User: I have a 76-residue minibinder aimed at a KOW domain-containing protein from Cyanobacteriota. How does it sit?

Target: MAIDARSNPAKVAKTLQDRDKKVKSEGEPAIAHHLTLKIGSLVEVYAPDRPDVNGRLGRIQSVGEKTATVWMRHIPTLTMNLHTFKHSALTVVPLENEPETRELCDRITRLHQLGNLDPFEIEILNLLERATGLTPTELEYLERIENRHQLD

Starting design: MSFEEIMQQLRNYKNELVSIAKNDEMTNSDITQSLETFYNALVIFYGLSEKRRKELRKLMDKYVKELIEIRRRALQ

A model of the two together, with the target as the first chain:
């Protein structure tokens, strides 16, 4: 029951105004602190003028003053897929909401760091990077690649 | 992948940055950092030889200068 509406309306209005000033003076709203961009952060892209990347996930590779460069999970091209976006185009995906994505990215990163993957393995890994979870078939391929390179 | 195709990826990336730079949505530091990040990624991902790294570095430096100039003219 939200019945405190009977308290002084002017005091309520002043309280809400003070919250707005505090939020503005601190820069970003407290709710929007998820927009703090760091290298390695998982982000979702909002760029409706770029339909090939809009709505896709990526990993921040560098953070500039006004932009960030993002390694996109972009399977169809099977090429190096870094793109630069304004900070406002990127939303941090909290790791607690994406633990399998974090683990998957870490596993794939370890494989890439070996530097000896054949082109087919690279294509498979690029496909898998888009997933927030793997199907049994996808997991089987990832495990085959790891076993071939003795990481498990 | 041929080195020509790798150079084309760098050119495509530079072209993506043109509109952002024209609209004052990238600083000169952002331009340099973005192209260096992409250059380093290409070197590592394709395992470029020292000769090819130097050639690609020269191309990257050229594109940094081009974008900085494009931004400068747009800000006039």
């Amino acid at each position: 029951m939200a019945i405190d509406a009977r308290s002084n309306p002017a005091k309520v209005a002043k309280t809400l105004q003070d919250r707005d000033k505090k939020v503005k003076s601190e820069g970003e709203p407290a709710i929007a602190h998820h927009l703090t961009l760091k290298i390695g952060s998982l982000v979702e892209v909002y760029a409706p003028d770029r339909p090939d990347v809009n709505g896709r996930l990526g990993r921040i590779q560098s953070v500039g003053e006004k932009t960030a460069t993002v390694w996109m999970r972009h399977i169809p091209t099977l090429t190096m897929n870094l793109h630069t976006f304004k900070h406002s185009a990127l939303t941090v995906v909290p790791l607690e909401n994406e633990p399998e994505t974090r683990e998957l990215c870490d596993r794939i990163t370890r494989l890439h760091q070996l530097g000896n993957l054949d082109p087919f393995e690279i294509e498979i890994l690029n496909l898998l990077e888009r997933a927030t979870g793997l199907t049994p078939t996808e997991l089987e391929y990832l495990e085959r690649i790891e076993n071939r390179h003795q990481l498990d | 992948m041929s080195f020509e195709e790798i150079m084309q990826q760098l050119r495509n990336y530079k072209n993506e940055l043109v509109s952002i730079a024209k609209n004052d949505e990238m600083t000169n530091s952002d331009i340099t950092q973005s192209l260096e990040t992409f250059y380093n990624a290409l070197v590592i991902f394709y395992g470029l030889s020292e000769k090819r790294r130097k050639e690609l570095r020269k191309l990257m430096d050229k594109y940094v200068k081009e974008l900085i100039e494009i931004r400068r003219r747009a800000l006039q």

Advisor: It uses two helices and the loop between them. Its first helix reaches target R50 and the stretch from M80 to T84, its loop meets target K66 and K86, and its second helix runs along target Q61 to T69 and on to M80. All structures and changes in binding described here are computed, not measured.

User: What happens in a trial of T27->N, Q33->H and T37->H?

Advisor: These changes are expected to hurt badly, so the starting design remains the running best. Loop residue T27 rests on target E65 and K66. In the second helix, Q33 hydrogen bonds to the backbone of target V63 and G64, and T37 to target S62. Histidine rings may fit poorly there, but the variant has no reliable placement to inspect.

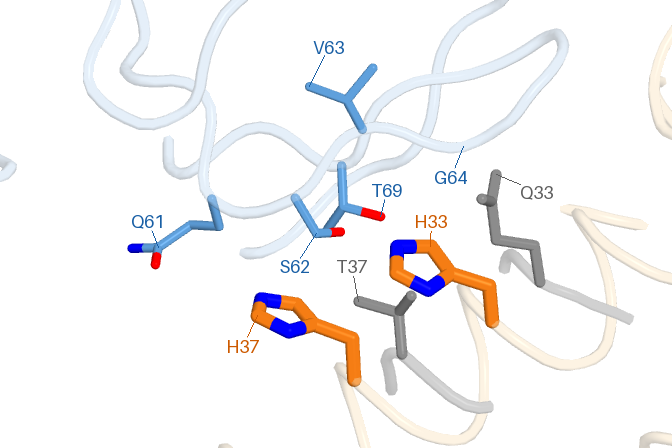
T37->H and Q33->H near target Q61, S62, V63, G64 and T69, with old side chains gray, new ones orange and target residues blue. The close-ups each come from a single predicted structure, whose polar contacts are dashed; some don't hold up in repeat predictions, and the text doesn't count them.

User: What about E16->R, D24->L and S34->F?

Advisor: The calculation strongly disfavors them and finds no dependable binding arrangement. Originally, E16 in the first helix and D24 in the loop form salt bridges with target R50 and K66, while S34 in the second helix hydrogen bonds to target T69. Reversing one charge, removing another and replacing a small hydroxyl side chain with a ring could each contribute.

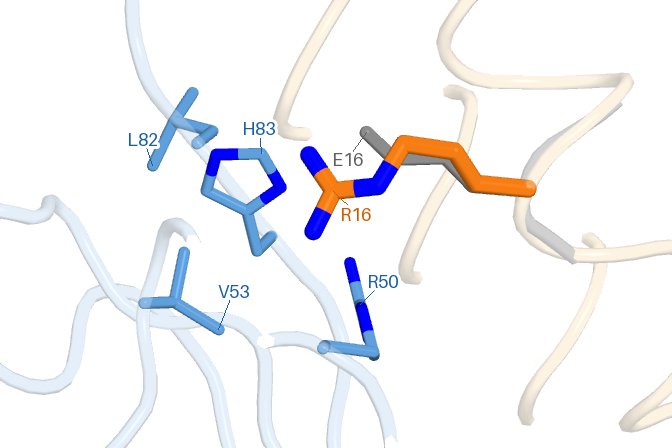
E16->R, laid onto the earlier pose, near target R50, V53, L82 and H83.

User: And Q9->R with D24->G?

Advisor: This pair is expected to hurt. In the first helix, R9 keeps glutamine's hydrogen bond to the backbone of target M80. G24 keeps its backbone bond to target K66 but cannot form the salt bridge, which is the likelier cost.

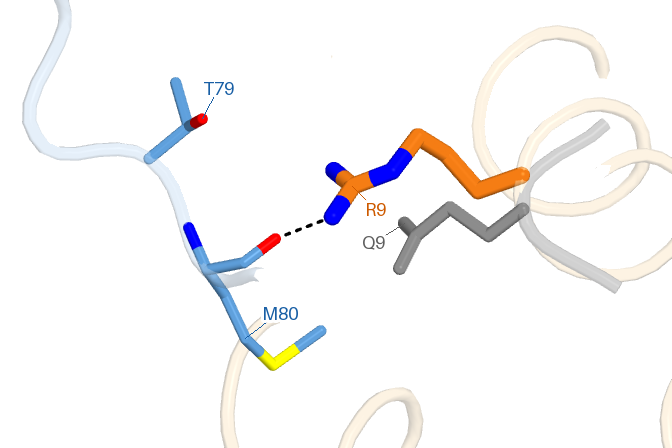
Q9->R near target T79 and M80.

User: How do Y13->F and I44->F fare?

Advisor: They are favored by the calculation, and both carry forward into a new running best. In the first helix, Y13 lies against target H83 and hydrogen bonds to T84. F13 gives up that bond but packs against both L82 and H83, so a nonpolar ring may suit the site. Position 44, in the second helix, has no lasting target contact before or after. Neither change can take the credit alone.

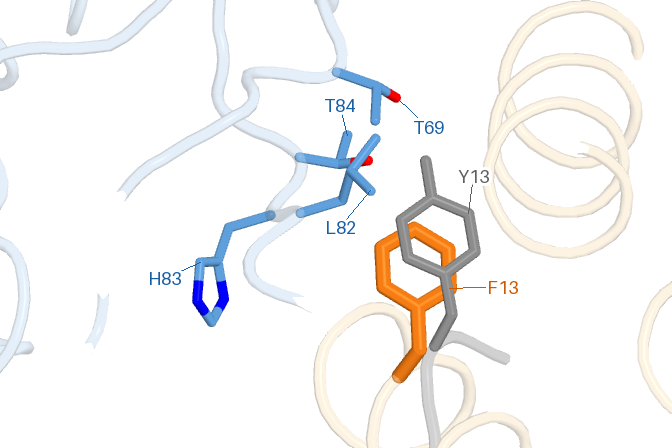
Y13->F near target T69, L82, H83 and T84.

User: Suppose the second helix takes T37->D, F44->R and F45->K.

Advisor: That is expected to hurt. D37 still hydrogen bonds to target S62 but loses threonine's packing on S62 and T69. R44 stays out of contact, and K45 only grazes target T79, where F45 lay on M80. The binder shifts and loses contacts at Q9, F13 and D30. These charged side chains may be poor substitutes for nonpolar packing.

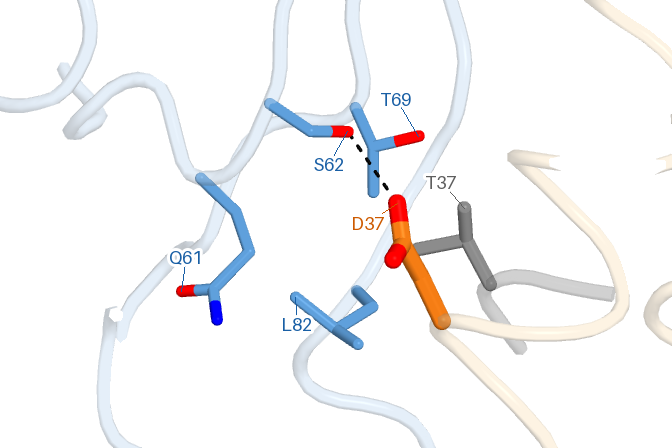
T37->D near target Q61, S62, T69 and L82.

User: What do Q33->H and Y46->I do?

Advisor: They are strongly disfavored by the calculation. H33 stays against target S62 but loses the bonds to the V63 and G64 backbone, which a rigid ring may struggle to reach. Further along the second helix, I46 drops tyrosine's faint touch on target M80. New packing on target Q61, W71 and R130 comes alongside lost contacts at binder Q9, D30 and F38.

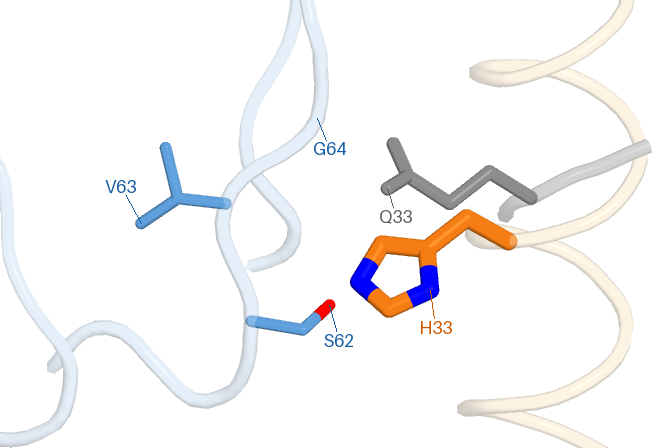
Q33->H near target S62, V63 and G64.

User: How about D24->A, E25->L and L42->I?

Advisor: Expect these to hurt considerably. The loop loses its salt bridges to target K66 and K86: A24 hardly reaches K66, and L25 only packs against K86. In the second helix, I42 keeps leucine's contact with target M80, though the binder moves and its F45 leaves M80. Stripping the acids that face the lysines is the plausible cause.

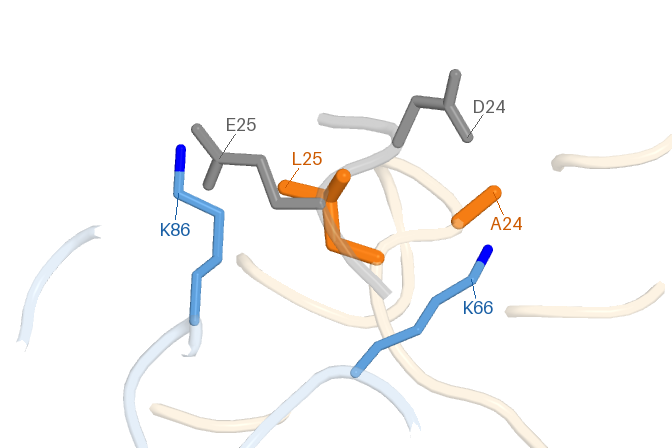
E25->L and D24->A near target K66 and K86.

User: And M26->A with S34->T?

Advisor: The calculation disfavors this by a wide margin. M26 in the loop only brushes target K66, T67 and T84, and alanine no longer reaches T84. S34 hydrogen bonds to target T69 and T84 in the running best, whereas T34 merely packs on T84. Its extra methyl may spoil the geometry. The binder also shifts, losing contacts at F13, Q33 and T37.

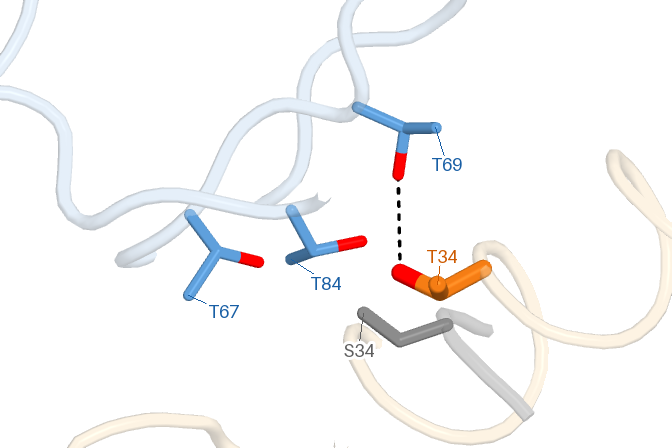
S34->T near target T67, T69 and T84.

User: What comes of Q9->F, F13->I and T27->Y?

Advisor: Together they are expected to hurt a great deal, and no trustworthy pose emerges. F9 cannot make glutamine's side-chain bond to target M80, I13 lacks the ring that lay on target L82 and H83, and Y27 adds bulk beside target E65 and K66. Their separate effects are unknown.

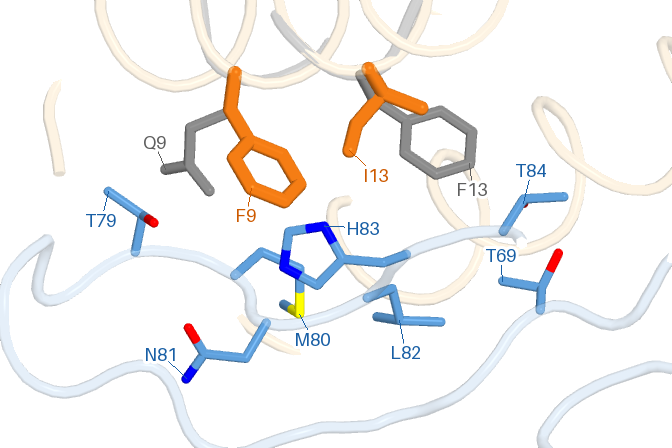
Q9->F and F13->I, overlaid on the earlier pose, near target T69 and T79 to T84.

User: What about M1->Y, F13->Q and D30->E?

Advisor: This trial is heavily disfavored, with the binder's placement left uncertain. M1, at the chain's start, scarcely meets target L78, and glutamine replaces the nonpolar ring at 13. D30, in the second helix, hydrogen bonds to the backbone of target E65, K66 and T67 and to the T67 side chain. Glutamate keeps the charge but may be too long for that turn.

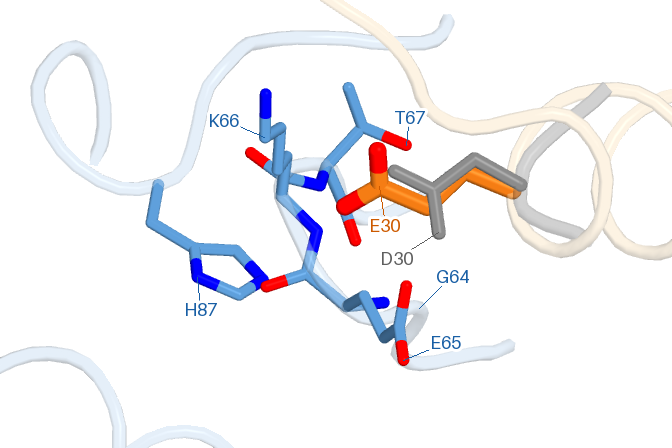
D30->E, laid onto the earlier pose, near target G64 to T67 and H87.

User: And D30->E paired with Q33->G?

Advisor: The pair is expected to hurt severely, and the model cannot settle on a complex. Both original residues hold the target backbone between V63 and T67. Lengthening one and removing the other's side chain probably undoes that hold, and glycine can also loosen a helix.

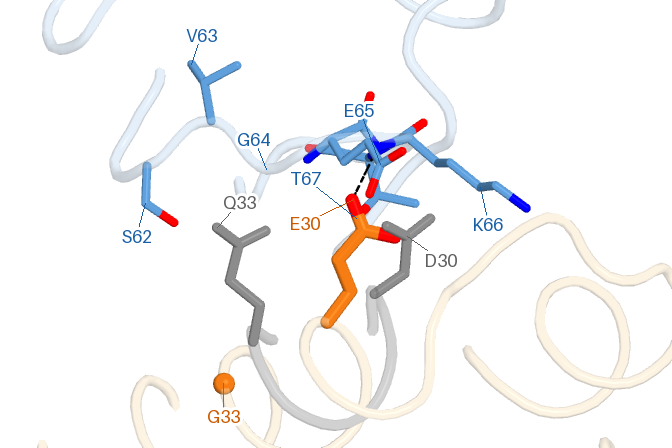
D30->E and Q33->G near target S62 to T67.

User: How do E25->K, F44->Y and F45->M compare?

Advisor: They are disfavored by the calculation. K25 still lies against target K86, but like charges replace the salt bridge and likely repel. Y44 makes no lasting contact, and M45 packs on target W71 instead of M80. As the binder shifts, its F13 and E16 meet target M80 while its Q9 and L42 let go.

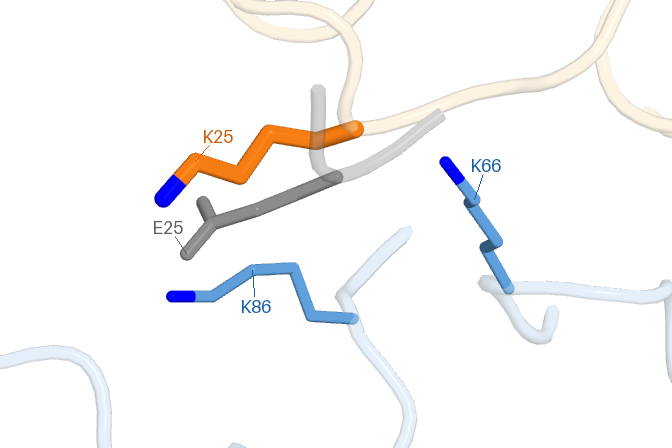
E25->K near target K66 and K86.

User: What if F45->M comes with E25->T and F38->R?

Advisor: That combination is expected to hurt greatly. T25 has no charge to pair with target K86, and R38 puts a long, positive side chain where the second helix packed on target M80 and L82. With no credible pose, these remain possible explanations only.

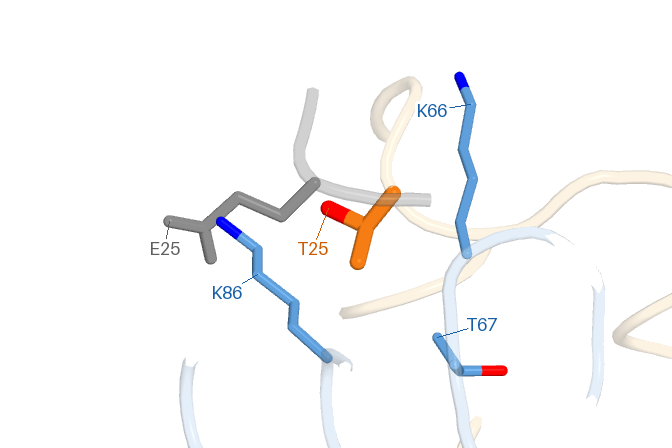
E25->T near target K66, T67 and K86.

User: And D30->Q, Q33->N and F45->Y?

Advisor: The calculation strongly disfavors them and cannot place the binder reliably. Q30 is longer and neutral, while N33 is shorter, so both may miss their backbone partners on the target. Y45 adds a hydroxyl to the ring that lay on target M80.

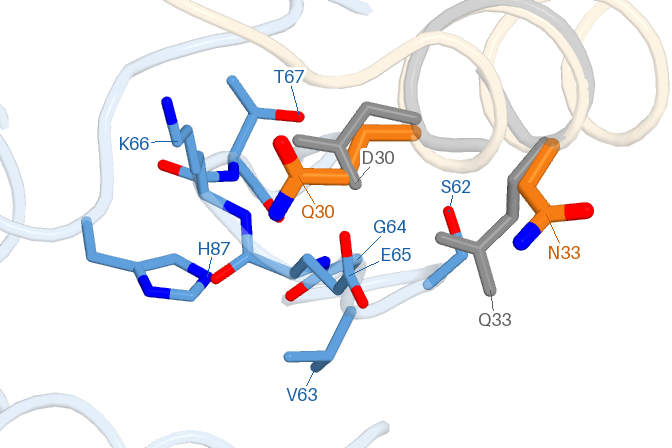
D30->Q and Q33->N, overlaid on the earlier pose, near target S62 to T67 and H87.

User: What is the outlook for E16->N, Q33->R and Y46->F?

Advisor: They are expected to hurt substantially. N16 loses both the salt bridge to target R50 and the hydrogen bond to H83. R33 packs on target S62 and V63 and keeps the V63 backbone bond, but misses G64. F46 settles on target T79, while binder Q9 loses its bond to M80. The added packing apparently cannot replace the polar contacts.

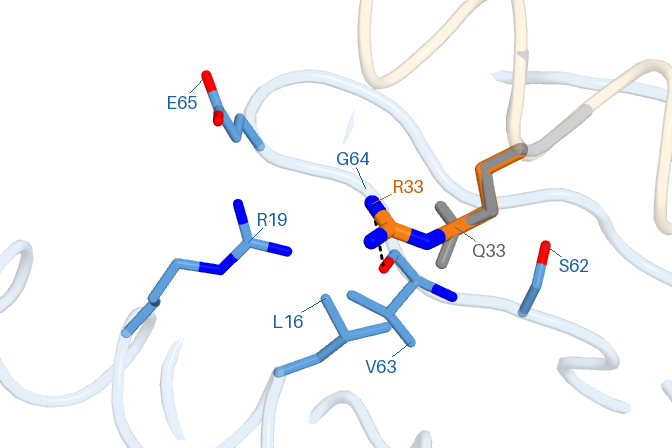
Q33->R, with the old binder laid onto the new pose, near target L16, R19 and S62 to E65.

User: What about E25->D, F38->E and F45->I?

Advisor: These are expected to help greatly, and all three join the running best. The shorter D25 keeps the packing and salt bridge with target K86. E38 only skims target L82, giving up phenylalanine's packing there and on M80, while I45 moves from M80 to target W71. Binder F13, M26 and T37 gain packing on target T69, T67 and Q61, respectively, although Q9 loses its bond to M80 and D30 its bonds to T67. The binder may seat better against the strands, but the contacts do not fully explain so large a gain or single out one change.

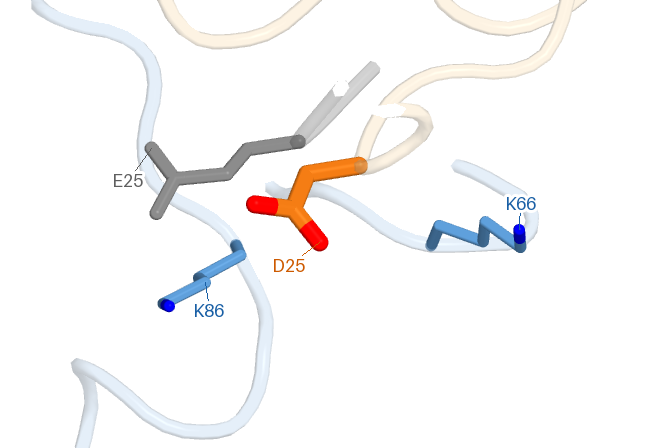
E25->D near target K66 and K86.

User: From there, how do D25->N and I45->Q fare?

Advisor: They are disfavored by the calculation. N25 has nearly aspartate's shape and still packs on target K86, but without the salt bridge. Polar Q45 leaves target W71. Either loss could account for the result.

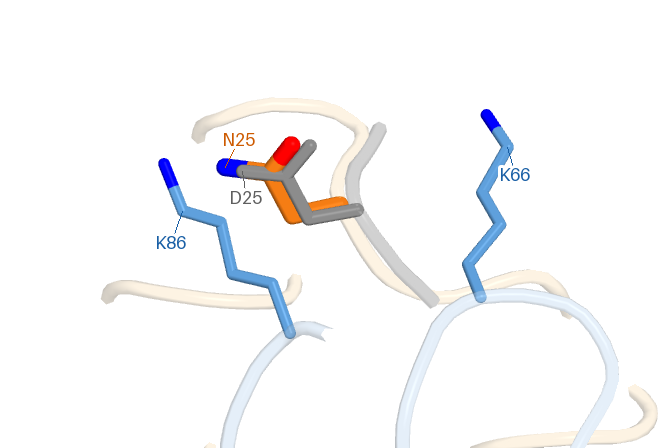
D25->N near target K66 and K86.

User: And F13->Y, D25->E and Q33->I?

Advisor: This trial is expected to hurt. Y13 regains its bond to target T84 but loses the packing on T69, and E25 keeps the bridge to target K86. I33 cannot hydrogen bond through its side chain and only brushes target S62 to G64, a plausible cost. Binder E16 gains packing on target R50, but M26 loses target T67 and S34 its bond to T69.

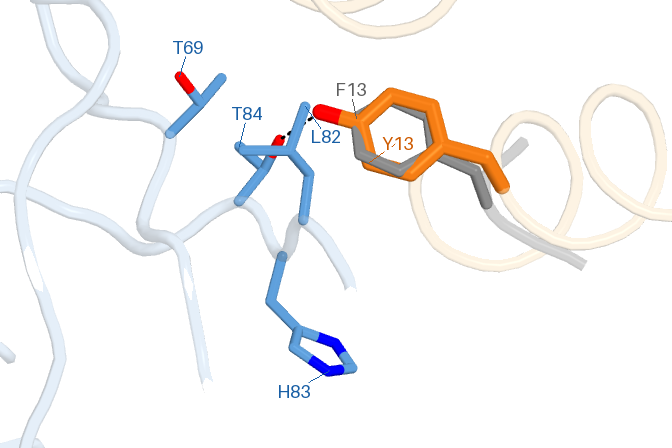
F13->Y near target T69, L82, H83 and T84.

User: What about F13->I with F44->W?

Advisor: The calculation disfavors them sharply and yields no convincing pose. In the running best, F13 lies across target T69, L82 and H83, and F44 now rests on target L127. Isoleucine may cover too little at the first site, or tryptophan may crowd the second.

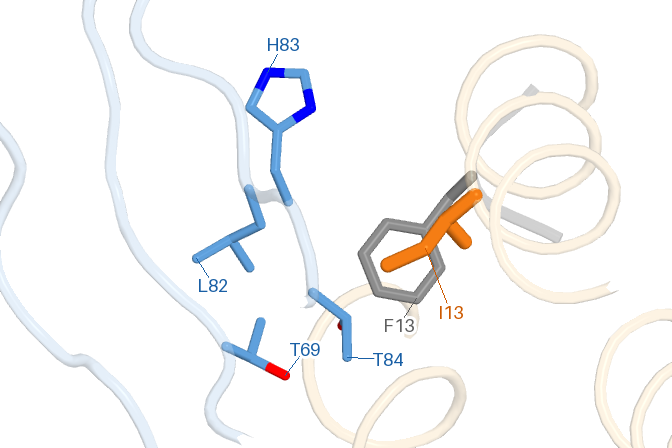
F13->I, laid onto the earlier pose, near target T69, L82, H83 and T84.

User: Which design is best overall, and what does this target want?

Advisor: The best carries Y13->F, E25->D, F38->E, I44->F and F45->I. It is predicted to bind far better than the start, with a confidently modelled interface.

Final design: MSFEEIMQQLRNFKNELVSIAKNDDMTNSDITQSLETEYNALVFIYGLSEKRRKELRKLMDKYVKELIEIRRRALQ

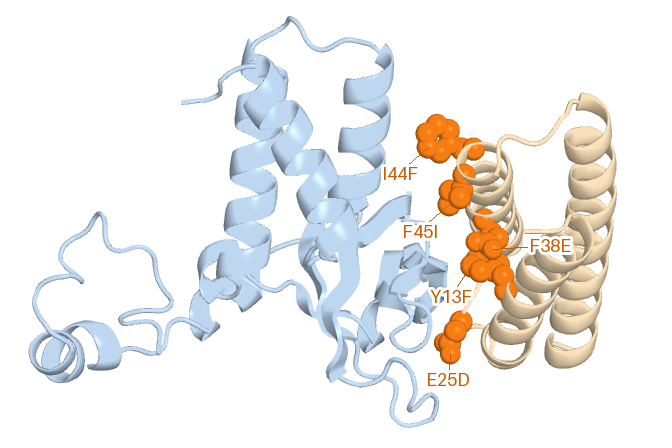
The final complex, with the target pale blue, the binder pale orange and side chains that differ from the start as orange spheres.

Because the changes come in groups, preferences at single positions are inferences. The predictions favor acids facing the target's positive residues: binder E16 at R50, D24 at K66 and D25 at K86. They also favor polar side chains of the right length along the target's strands and turn: binder D30 and Q33 for the backbone from V63 to K66, S34 for T69 and T84, and T37 for S62.

For packing, they favor phenylalanine at binder position 13 against target T69, L82 and H83, supported by binder L17, M26 and T27. Further along, nonpolar binder A41 and I45 meet target W71, and F44 meets L127. Packing on target M80 appears dispensable, and glutamate is accepted at binder position 38.

What the predictions disfavor is neutralizing or reversing the acids at binder positions 16, 24 and 25, replacing D30 or Q33 even with close relatives, enlarging S34, removing the ring at 13, or putting lysine or glutamine at 45.